An arginine lies at the heart of this site on the YqcC family protein, on a helix that also offers hydrophobic and acidic side chains, with proline-rich stretches nearby. The binder is an antibody Fv. All structures here are computed, and each effect on binding is a judgment from a predicted interface, not a measurement.

Target sequence: MRRGVRLGELLLDLEAALRKAALWESQPPDPQALASTEPFCIDTLDFCQWLQFVFLPRMHEILDAGLPLPDKCAIAEMAEVHFAAVATSCDSVMQVLRRIDAVVAEKPGFPVRR

Starting design: VH: QVQLVQSGAEVKKPGSSVKVSCKASGGTINDYFISWVRQAPGQGLEWMGWIAPFYGIANYAQKFQGRVIITADESSNTAYMELNSLKSEDTAVYYCAKQEDPFQELFSVGNRGGFDIWGQGTMVTVSS VL: DIVLTQTPLSLPVSLGDQASISCRSSQSLLLSYAFIYLHWYLQKPGQSPKLLIYKIFNRDSGVPDRFSGSGSGTDFTLKISRVEAEDLGVYFCSQMSLSPPATFGAGTKLELK

A model of the two together, with the target as the first chain:
Amino acid sequence: MRRGVRLGELLLDLEAALRKAALWESQPPDPQALASTEPFCIDTLDFCQWLQFVFLPRMHEILDAGLPLPDKCAIAEMAEVHFAAVATSCDSVMQVLRRIDAVVAEKPGFPVRR
Amino acid sequence: QVQLVQSGAEVKKPGSSVKVSCKASGGTINDYFISWVRQAPGQGLEWMGWIAPFYGIANYAQKFQGRVIITADESSNTAYMELNSLKSEDTAVYYCAKQEDPFQELFSVGNRGGFDIWGQGTMVTVSS
Amino acid sequence: DIVLTQTPLSLPVSLGDQASISCRSSQSLLLSYAFIYLHWYLQKPGQSPKLLIYKIFNRDSGVPDRFSGSGSGTDFTLKISRVEAEDLGVYFCSQMSLSPPATFGAGTKLELK
């Protein structure tokens, strides 16, 4: 199965996991929050909002256009820090994020700078 | 501090080709997406295509497919745009413009959008 | 291709006036796979375009705070609170996603009455 197809399925699994954990919002944030210039929109979005409104749409755009993937994305490391700070158990979200990181890392891609 | 310096004005006959250069300084051309945008006299801006040298990919507006070739040479830190089969309608100022690598934005800090640095423009006149 | 429609095409002003320029996109820039890639440029006479505002709201370095951008979805606005002589020229909105092509509005000429 092509890596892009598997990754697309994992992005759908991520949406499903977020919905099941009640971390999926029905309304988007204000457009100004989405236009943040800080990494991960850390000044305007919570991490799960960033997953829903920035990460998922950007990854879908990359896959739909056949654009290159990075060498790694390390999203699960970010998620571990976030979920350690909250009382919520999100094992299914974490499992999907680790699989996404693993699929991205299967082949050389563009190096992530900094 | 990044600058894009373009080659000089050219006068060409219909049916010929032109190749405009765009040399980067204060930065590395491989780090950028370089677009070519043209402006006919008294008219607006028209995007022609871009090159992402780091990834080895280029894309062109459908209007220019088959007539335009965009390349980059890392050793000279220079991008090129070649437009073939010139017509009088191709008379315009041709700009190169850079943007920060949008793929890096998702996975690292790189927060300016749009074409943040433009070359000075190259007038290409096509007349018989 | 995403069509950007600017209004007005010509905007005569006196110095000190407030100015407002509209850009409307043929499809939403915010609701699908949208990152906000709507930008504003100023092209002064005889010069290259210069980035003014990126990602709808953000002033580029050195851009005075009398410039502000707003909007969402399909409707976007650039405002100048007090027009100065250095603000005269042609304003372009643009969009660019990861998928080509980038497109520009036709431009709005800000000029003295």

Binder residues are marked HC (heavy chain) or LC (light chain) and numbered sequentially along each chain, not by an antibody scheme. Unmarked residues belong to the target. At the start, the central arginine, Arg58, forms a salt bridge with HC Glu105 and lies against HC Leu106 and LC Phe35.

## Step 1: LC Leu98 to Gln

LC Leu98, in CDR-L3, rests against Glu61 and Leu67, and its backbone hydrogen-bonds to Glu61. Introduced into this binder, glutamine is a predicted setback for binding. No reliable pose emerges, so new contacts cannot be read, but a polar amide is plausibly a poor partner for Leu67.

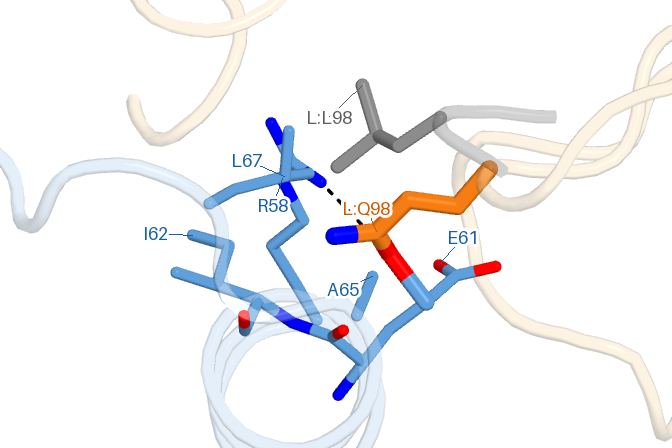
LC Leu98 to Gln near Arg58, Glu61, Ile62 and Leu67, with the old side chain gray, the new one orange and target residues blue. The close-ups each come from a single predicted structure, whose polar contacts are dashed; a bond that most other predictions lack is treated as absent in the text.

## Step 2: LC Ser99 to Asp

The neighboring LC Ser99 only grazes Glu61. Carrying aspartate here, the modelled complex appears less stable than the starting design, which stays in place. The pose is again uncertain, so repulsion between the new carboxylate and Glu61 is only a possibility.

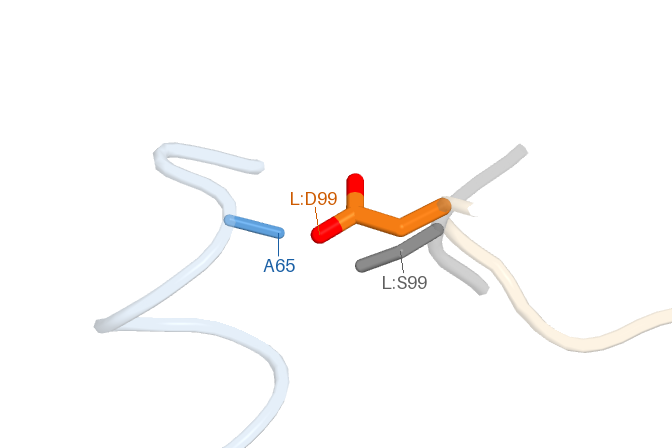
LC Ser99 to Asp, shown with the target's Ala65.

## Step 3: LC Tyr33 to Arg

LC Tyr33, in CDR-L1, lays its ring against Pro57 and His60. The binder bearing arginine is predicted to engage the target more tightly than the starting design does, and the substitution is kept.

The arginine still lies against His60, now hydrogen-bonds to it, and adds a salt bridge to Asp64 and a backbone-to-backbone hydrogen bond with Glu61. The pose shifts, bringing HC Phe103 onto Met59 and taking HC Phe54 off Phe110 and Pro111. A long, positive side chain probably suits this acidic stretch of helix better than a ring does.

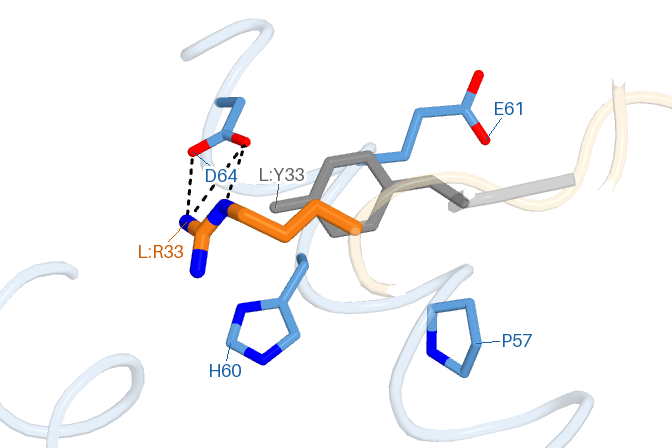
LC Tyr33 to Arg beside Pro57, His60, Glu61 and Asp64.

## Step 4: LC Lys55 to Ser

LC Lys55, in CDR-L2, makes only glancing contact with Ala35. Serine in its place is a computed setback for binding and is dropped. It finds no lasting partner, and the binder shifts so that HC Phe103 leaves Met59 and Pro70 for Leu67. The cost may come from that rearrangement more than from the small local contact.

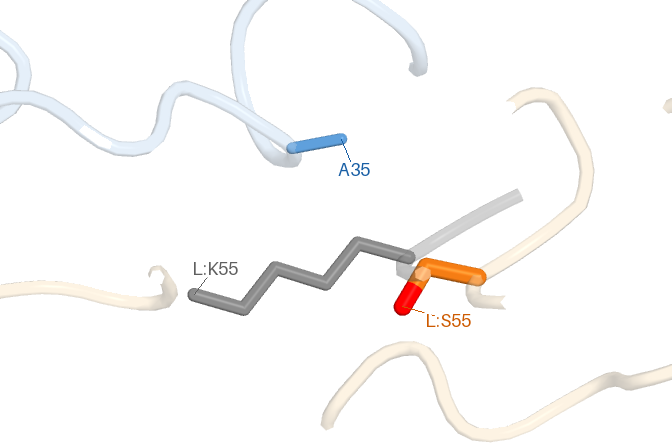
LC Lys55 to Ser next to Ala35.

## Step 5: HC Phe103 to Tyr and LC Lys55 to Ser

HC Phe103, in CDR-H3, nestles among Met59, Ile62, Pro70 and Cys73, while LC Lys55 skims Ala35. Carrying both substitutions, the modelled complex appears far less stable than the best design so far, and the pair is discarded.

The tyrosine lies against Ile62 and Leu67, and the serine hardly reaches Ala35. In the shifted pose, HC Glu105 loses its salt bridge to Arg58, and HC Gly110 its backbone hydrogen bond with Thr37. Those losses may explain the large drop, which cannot be assigned to either substitution alone.

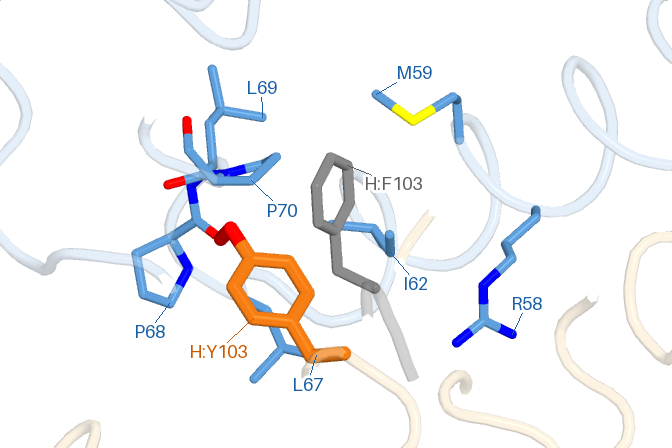
HC Phe103 to Tyr among Arg58, Met59, Ile62, Leu67 and Pro70.

## Step 6: LC Phe57 to Leu

LC Phe57, in CDR-L2, covers Pro31, Gln32 and Ala35 on a short helix. The binder bearing leucine is expected to hold the target less tightly than the best design so far, so phenylalanine stays. Leucine retains Gln32 and Ala35 but misses Pro31, and LC Tyr37 comes off Ala35. Aromatic rings stack well on proline, which is probably what the smaller side chain gives up.

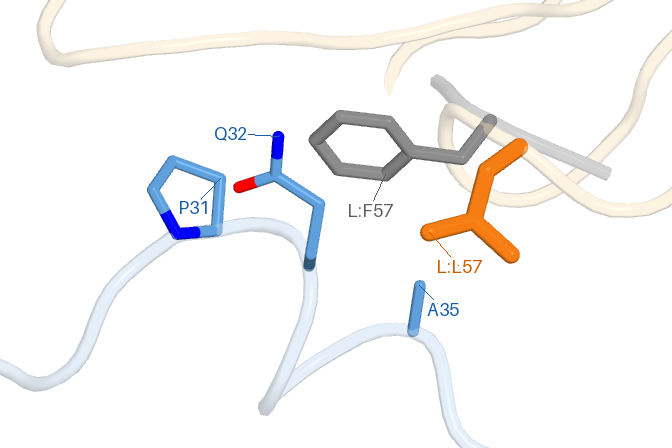
LC Phe57 to Leu facing Pro31, Gln32 and Ala35.

## Step 7: LC Ile36 to Glu

In the current pose, LC Ile36 of CDR-L1 just brushes Glu61. Introduced here, glutamate is a predicted setback and is not kept. It places a negative charge close to Glu61, the pose moves, and LC Arg33 loses its hydrogen bonds with His60 and Glu61. Repulsion between the acids is the likely cause.

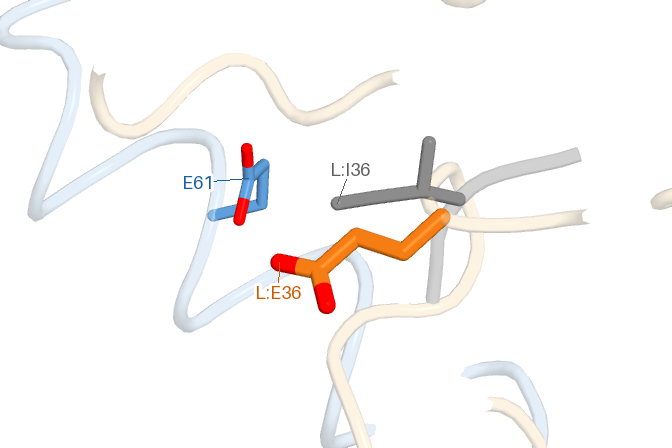
LC Ile36 to Glu near Glu61.

## Step 8: HC Asp101 to Glu

HC Asp101, in CDR-H3, has no consistent contact with the target at this stage. With glutamate, the computed complex appears less stable than the best design so far, so aspartate remains. The longer acid finds no partner either, while HC Tyr55 and HC Ile57 lose Leu67 and LC Leu30 loses Pro28. The local contacts do not explain this result, though an altered loop shape might.

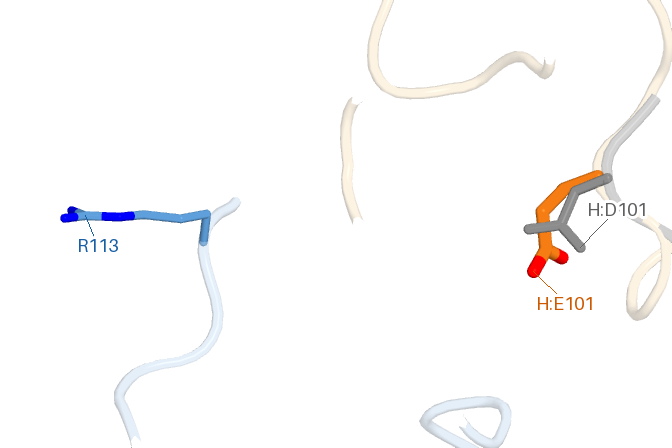
HC Asp101 to Glu, shown with Arg113.

## Step 9: HC Gly110 to Gln and LC Ser99 to Leu

HC Gly110, in CDR-H3, shares a backbone hydrogen bond with Thr37, and LC Ser99 now lightly touches Asp64. The binder bearing both substitutions is predicted to engage less tightly than the best design so far, and neither goes forward.

The glutamine meets Thr37 and Glu38 and hydrogen-bonds to the Ser36 backbone, while the leucine reaches Glu61 and Ala65. Elsewhere, HC Phe103 loses Met59 and HC Leu106 loses Trp50. The added bulk may disturb the central packing, but the two effects cannot be separated.

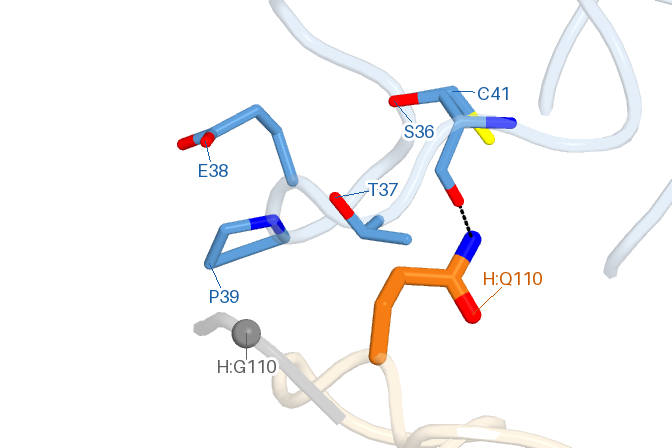
HC Gly110 to Gln near Ser36, Thr37 and Glu38, with the old binder laid onto the new pose.

## Step 10: HC Phe103 to Tyr and LC Pro100 to Arg

HC Phe103 still sits among Met59, Ile62, Pro70 and Cys73, whereas LC Pro100, in CDR-L3, has no regular target partner. Together the substitutions are a predicted improvement for binding, and both are carried forward.

The tyrosine contacts Ile62 and Phe110 and hydrogen-bonds to the Pro68 backbone, while the arginine only grazes Glu61. HC Asp31 gains a salt bridge to Arg113, and HC Tyr55 leaves Leu67 and Pro68. A satisfied hydroxyl and a positive charge near Glu61 could both help. Neither substitution is tested alone, however, and the same tyrosine is part of the much poorer design in step 5, so the credit belongs to the pair.

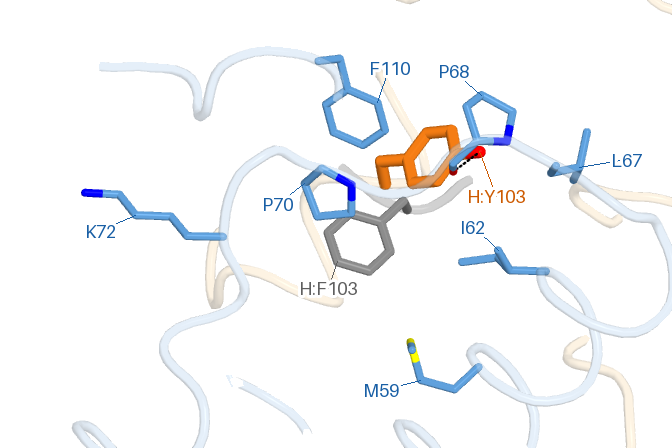
HC Phe103 to Tyr among Met59, Ile62, Pro68, Pro70 and Phe110.

## Step 11: LC Ala34 to Gly

LC Ala34, in CDR-L1, sits against Glu61. Carrying glycine, the modelled complex appears less stable than the best design so far, and alanine is retained. Glycine makes only faint contact with Pro57, and the flanking LC Arg33 and LC Phe35 both lose their backbone hydrogen bonds to Glu61. The methyl group probably helps hold this loop in its bonding shape.

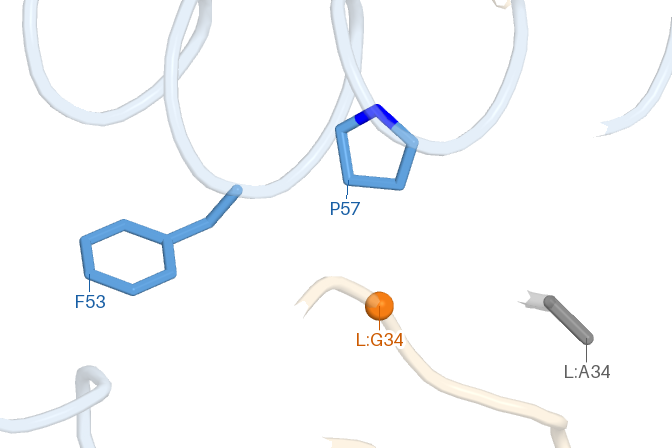
LC Ala34 to Gly near Phe53 and Pro57, with the old binder superimposed on the new pose.

## Step 12: HC Leu106 to Phe

HC Leu106, in CDR-H3, presses against Arg58 and Met59. The binder bearing phenylalanine is expected to engage about as tightly as the best design so far, which keeps its leucine. The ring holds both contacts and extends to Phe55 and Ile62. This hydrophobic patch seems to have room for a larger side chain without rewarding it.

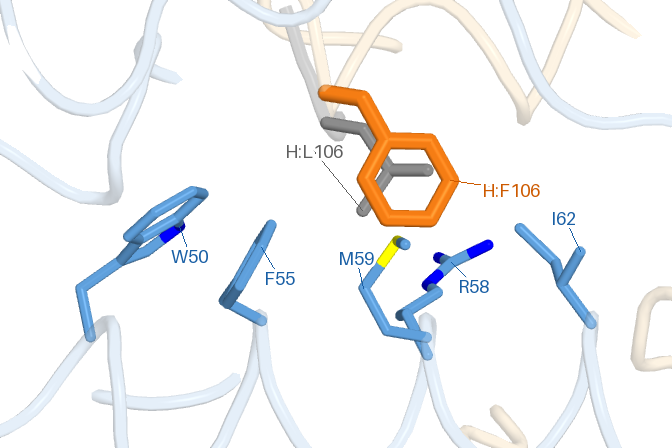
HC Leu106 to Phe among Trp50, Phe55, Arg58, Met59 and Ile62.

## Step 13: LC Leu30 to Met

LC Leu30, in CDR-L1, leans on Pro28. Introduced into this binder, methionine is computed to be a neutral change and is not adopted. It touches Leu34 as well as Pro28, but the extra reach may be offset by the cost of ordering a more flexible side chain.

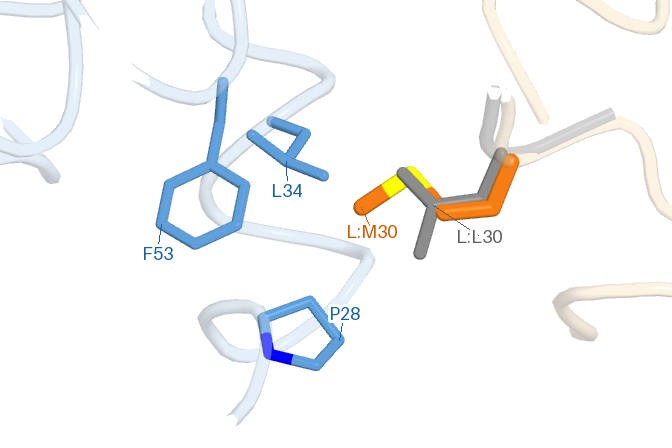
LC Leu30 to Met beside Pro28, Leu34 and Phe53.

## Step 14: LC Phe35 to Leu

LC Phe35, in CDR-L1, rests on Val54, and its backbone hydrogen-bonds to Glu61. Carrying leucine, the predicted complex appears more stable than the best design so far, and the substitution is kept. The backbone bond survives, the side chain now lies against Arg58, and LC Leu98 also gains contact with that arginine. The smaller, branched residue probably fits better along the aliphatic stem of Arg58.

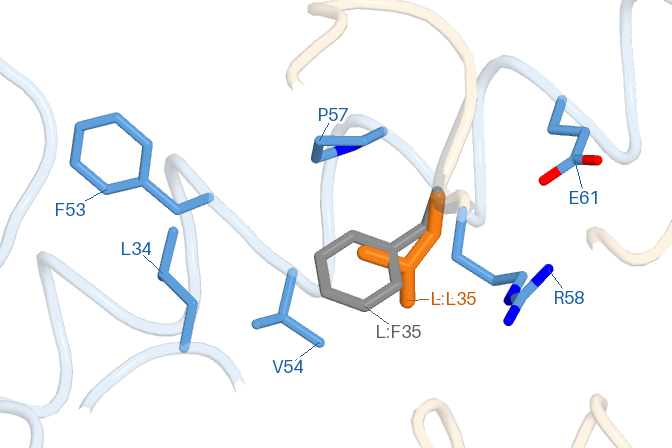
LC Phe35 to Leu near Val54, Pro57, Arg58 and Glu61.

## Step 15: LC Lys55 to Ser

In the present design, LC Lys55 is seated against Ala35. The binder bearing serine is predicted to engage about as tightly as the best design so far, and lysine stays. Serine scarcely reaches Ala35, LC Tyr37 loses its hydrogen bond to the Leu34 backbone, and HC Leu106 comes off Met59. The contacts do not explain why these losses are tolerated, but the contrast with step 4 suggests that the effect depends on the surrounding design.

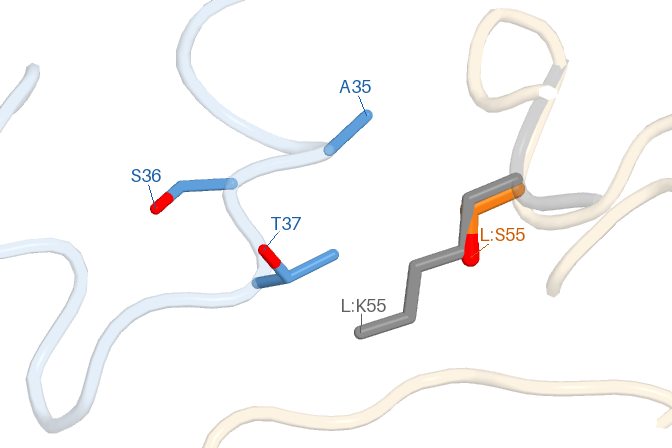
LC Lys55 to Ser alongside Ala35, Ser36 and Thr37.

## Step 16: HC Asp31 to Glu

HC Asp31, in CDR-H1, now forms a salt bridge with Arg114 at the target's C-terminus. Glutamate here is a neutral change for predicted binding and is not taken up. The salt bridge gives way to a hydrogen bond from the glutamate's backbone to Arg113. The tail may be mobile enough to accommodate either arrangement.

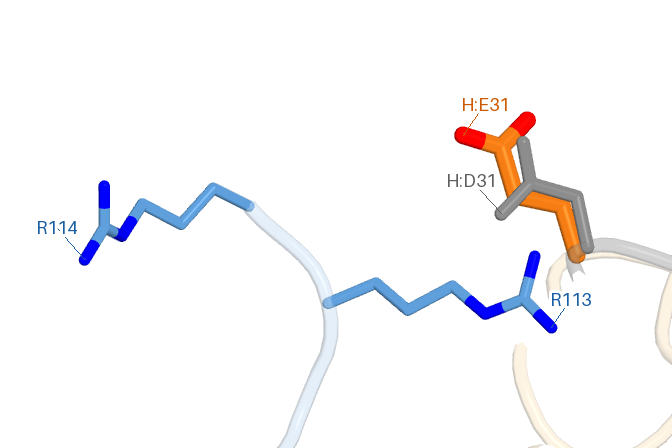
HC Asp31 to Glu near Arg113 and Arg114.

## The resulting design

The best design overall is the one from step 14, whose predicted binding is far better than the start's. It carries LC Tyr33 to Arg, LC Phe35 to Leu, LC Pro100 to Arg and HC Phe103 to Tyr, and its interface is modelled with confidence.

Final sequence: VH: QVQLVQSGAEVKKPGSSVKVSCKASGGTINDYFISWVRQAPGQGLEWMGWIAPFYGIANYAQKFQGRVIITADESSNTAYMELNSLKSEDTAVYYCAKQEDPYQELFSVGNRGGFDIWGQGTMVTVSS VL: DIVLTQTPLSLPVSLGDQASISCRSSQSLLLSRALIYLHWYLQKPGQSPKLLIYKIFNRDSGVPDRFSGSGSGTDFTLKISRVEAEDLGVYFCSQMSLSRPATFGAGTKLELK

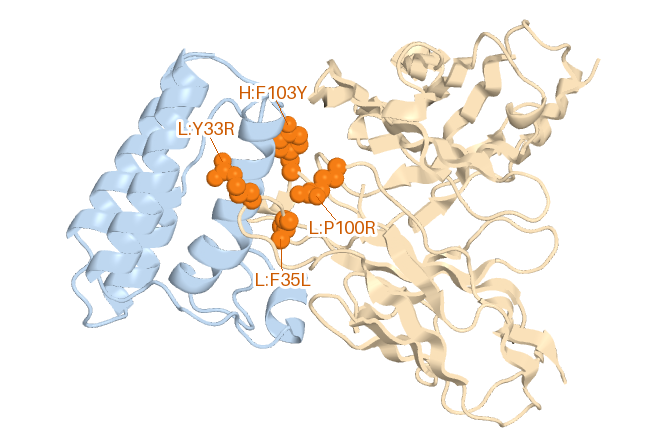
The whole final complex, with the target pale blue, the binder pale orange and side chains that differ from the start as orange spheres.

## What this target wants

The predictions favor a binder that meets both the charged and the nonpolar parts of the helix from Arg58 to Asp64. Arg58 takes an acid at HC 105 and leucines at LC 35, LC 98 and HC 106, the last of which also accepts phenylalanine. His60 and Asp64 are better served by arginine than by tyrosine at LC 33. Glu61 gathers hydrogen bonds from CDR-L1 and CDR-L3, with alanine at LC 34 apparently supporting the first of these loops.

On the flanks, the predictions favor an aromatic ring at LC 57 over Pro31, and tyrosine at HC 103 reaching the Pro68 backbone, at least when paired with arginine at LC 100. LC 30 accepts leucine or methionine, and HC 31 either acid.

They argue against acids near Glu61 at LC 36 or LC 99, glutamine at LC 98, glycine at LC 34, a longer acid at HC 101, and enlarging HC 110 and LC 99 together. Serine at LC 55 is neutral at best. Added contacts alone do not reliably improve predicted binding, which seems to depend more on matching charge and shape while preserving the network around Arg58 and Glu61.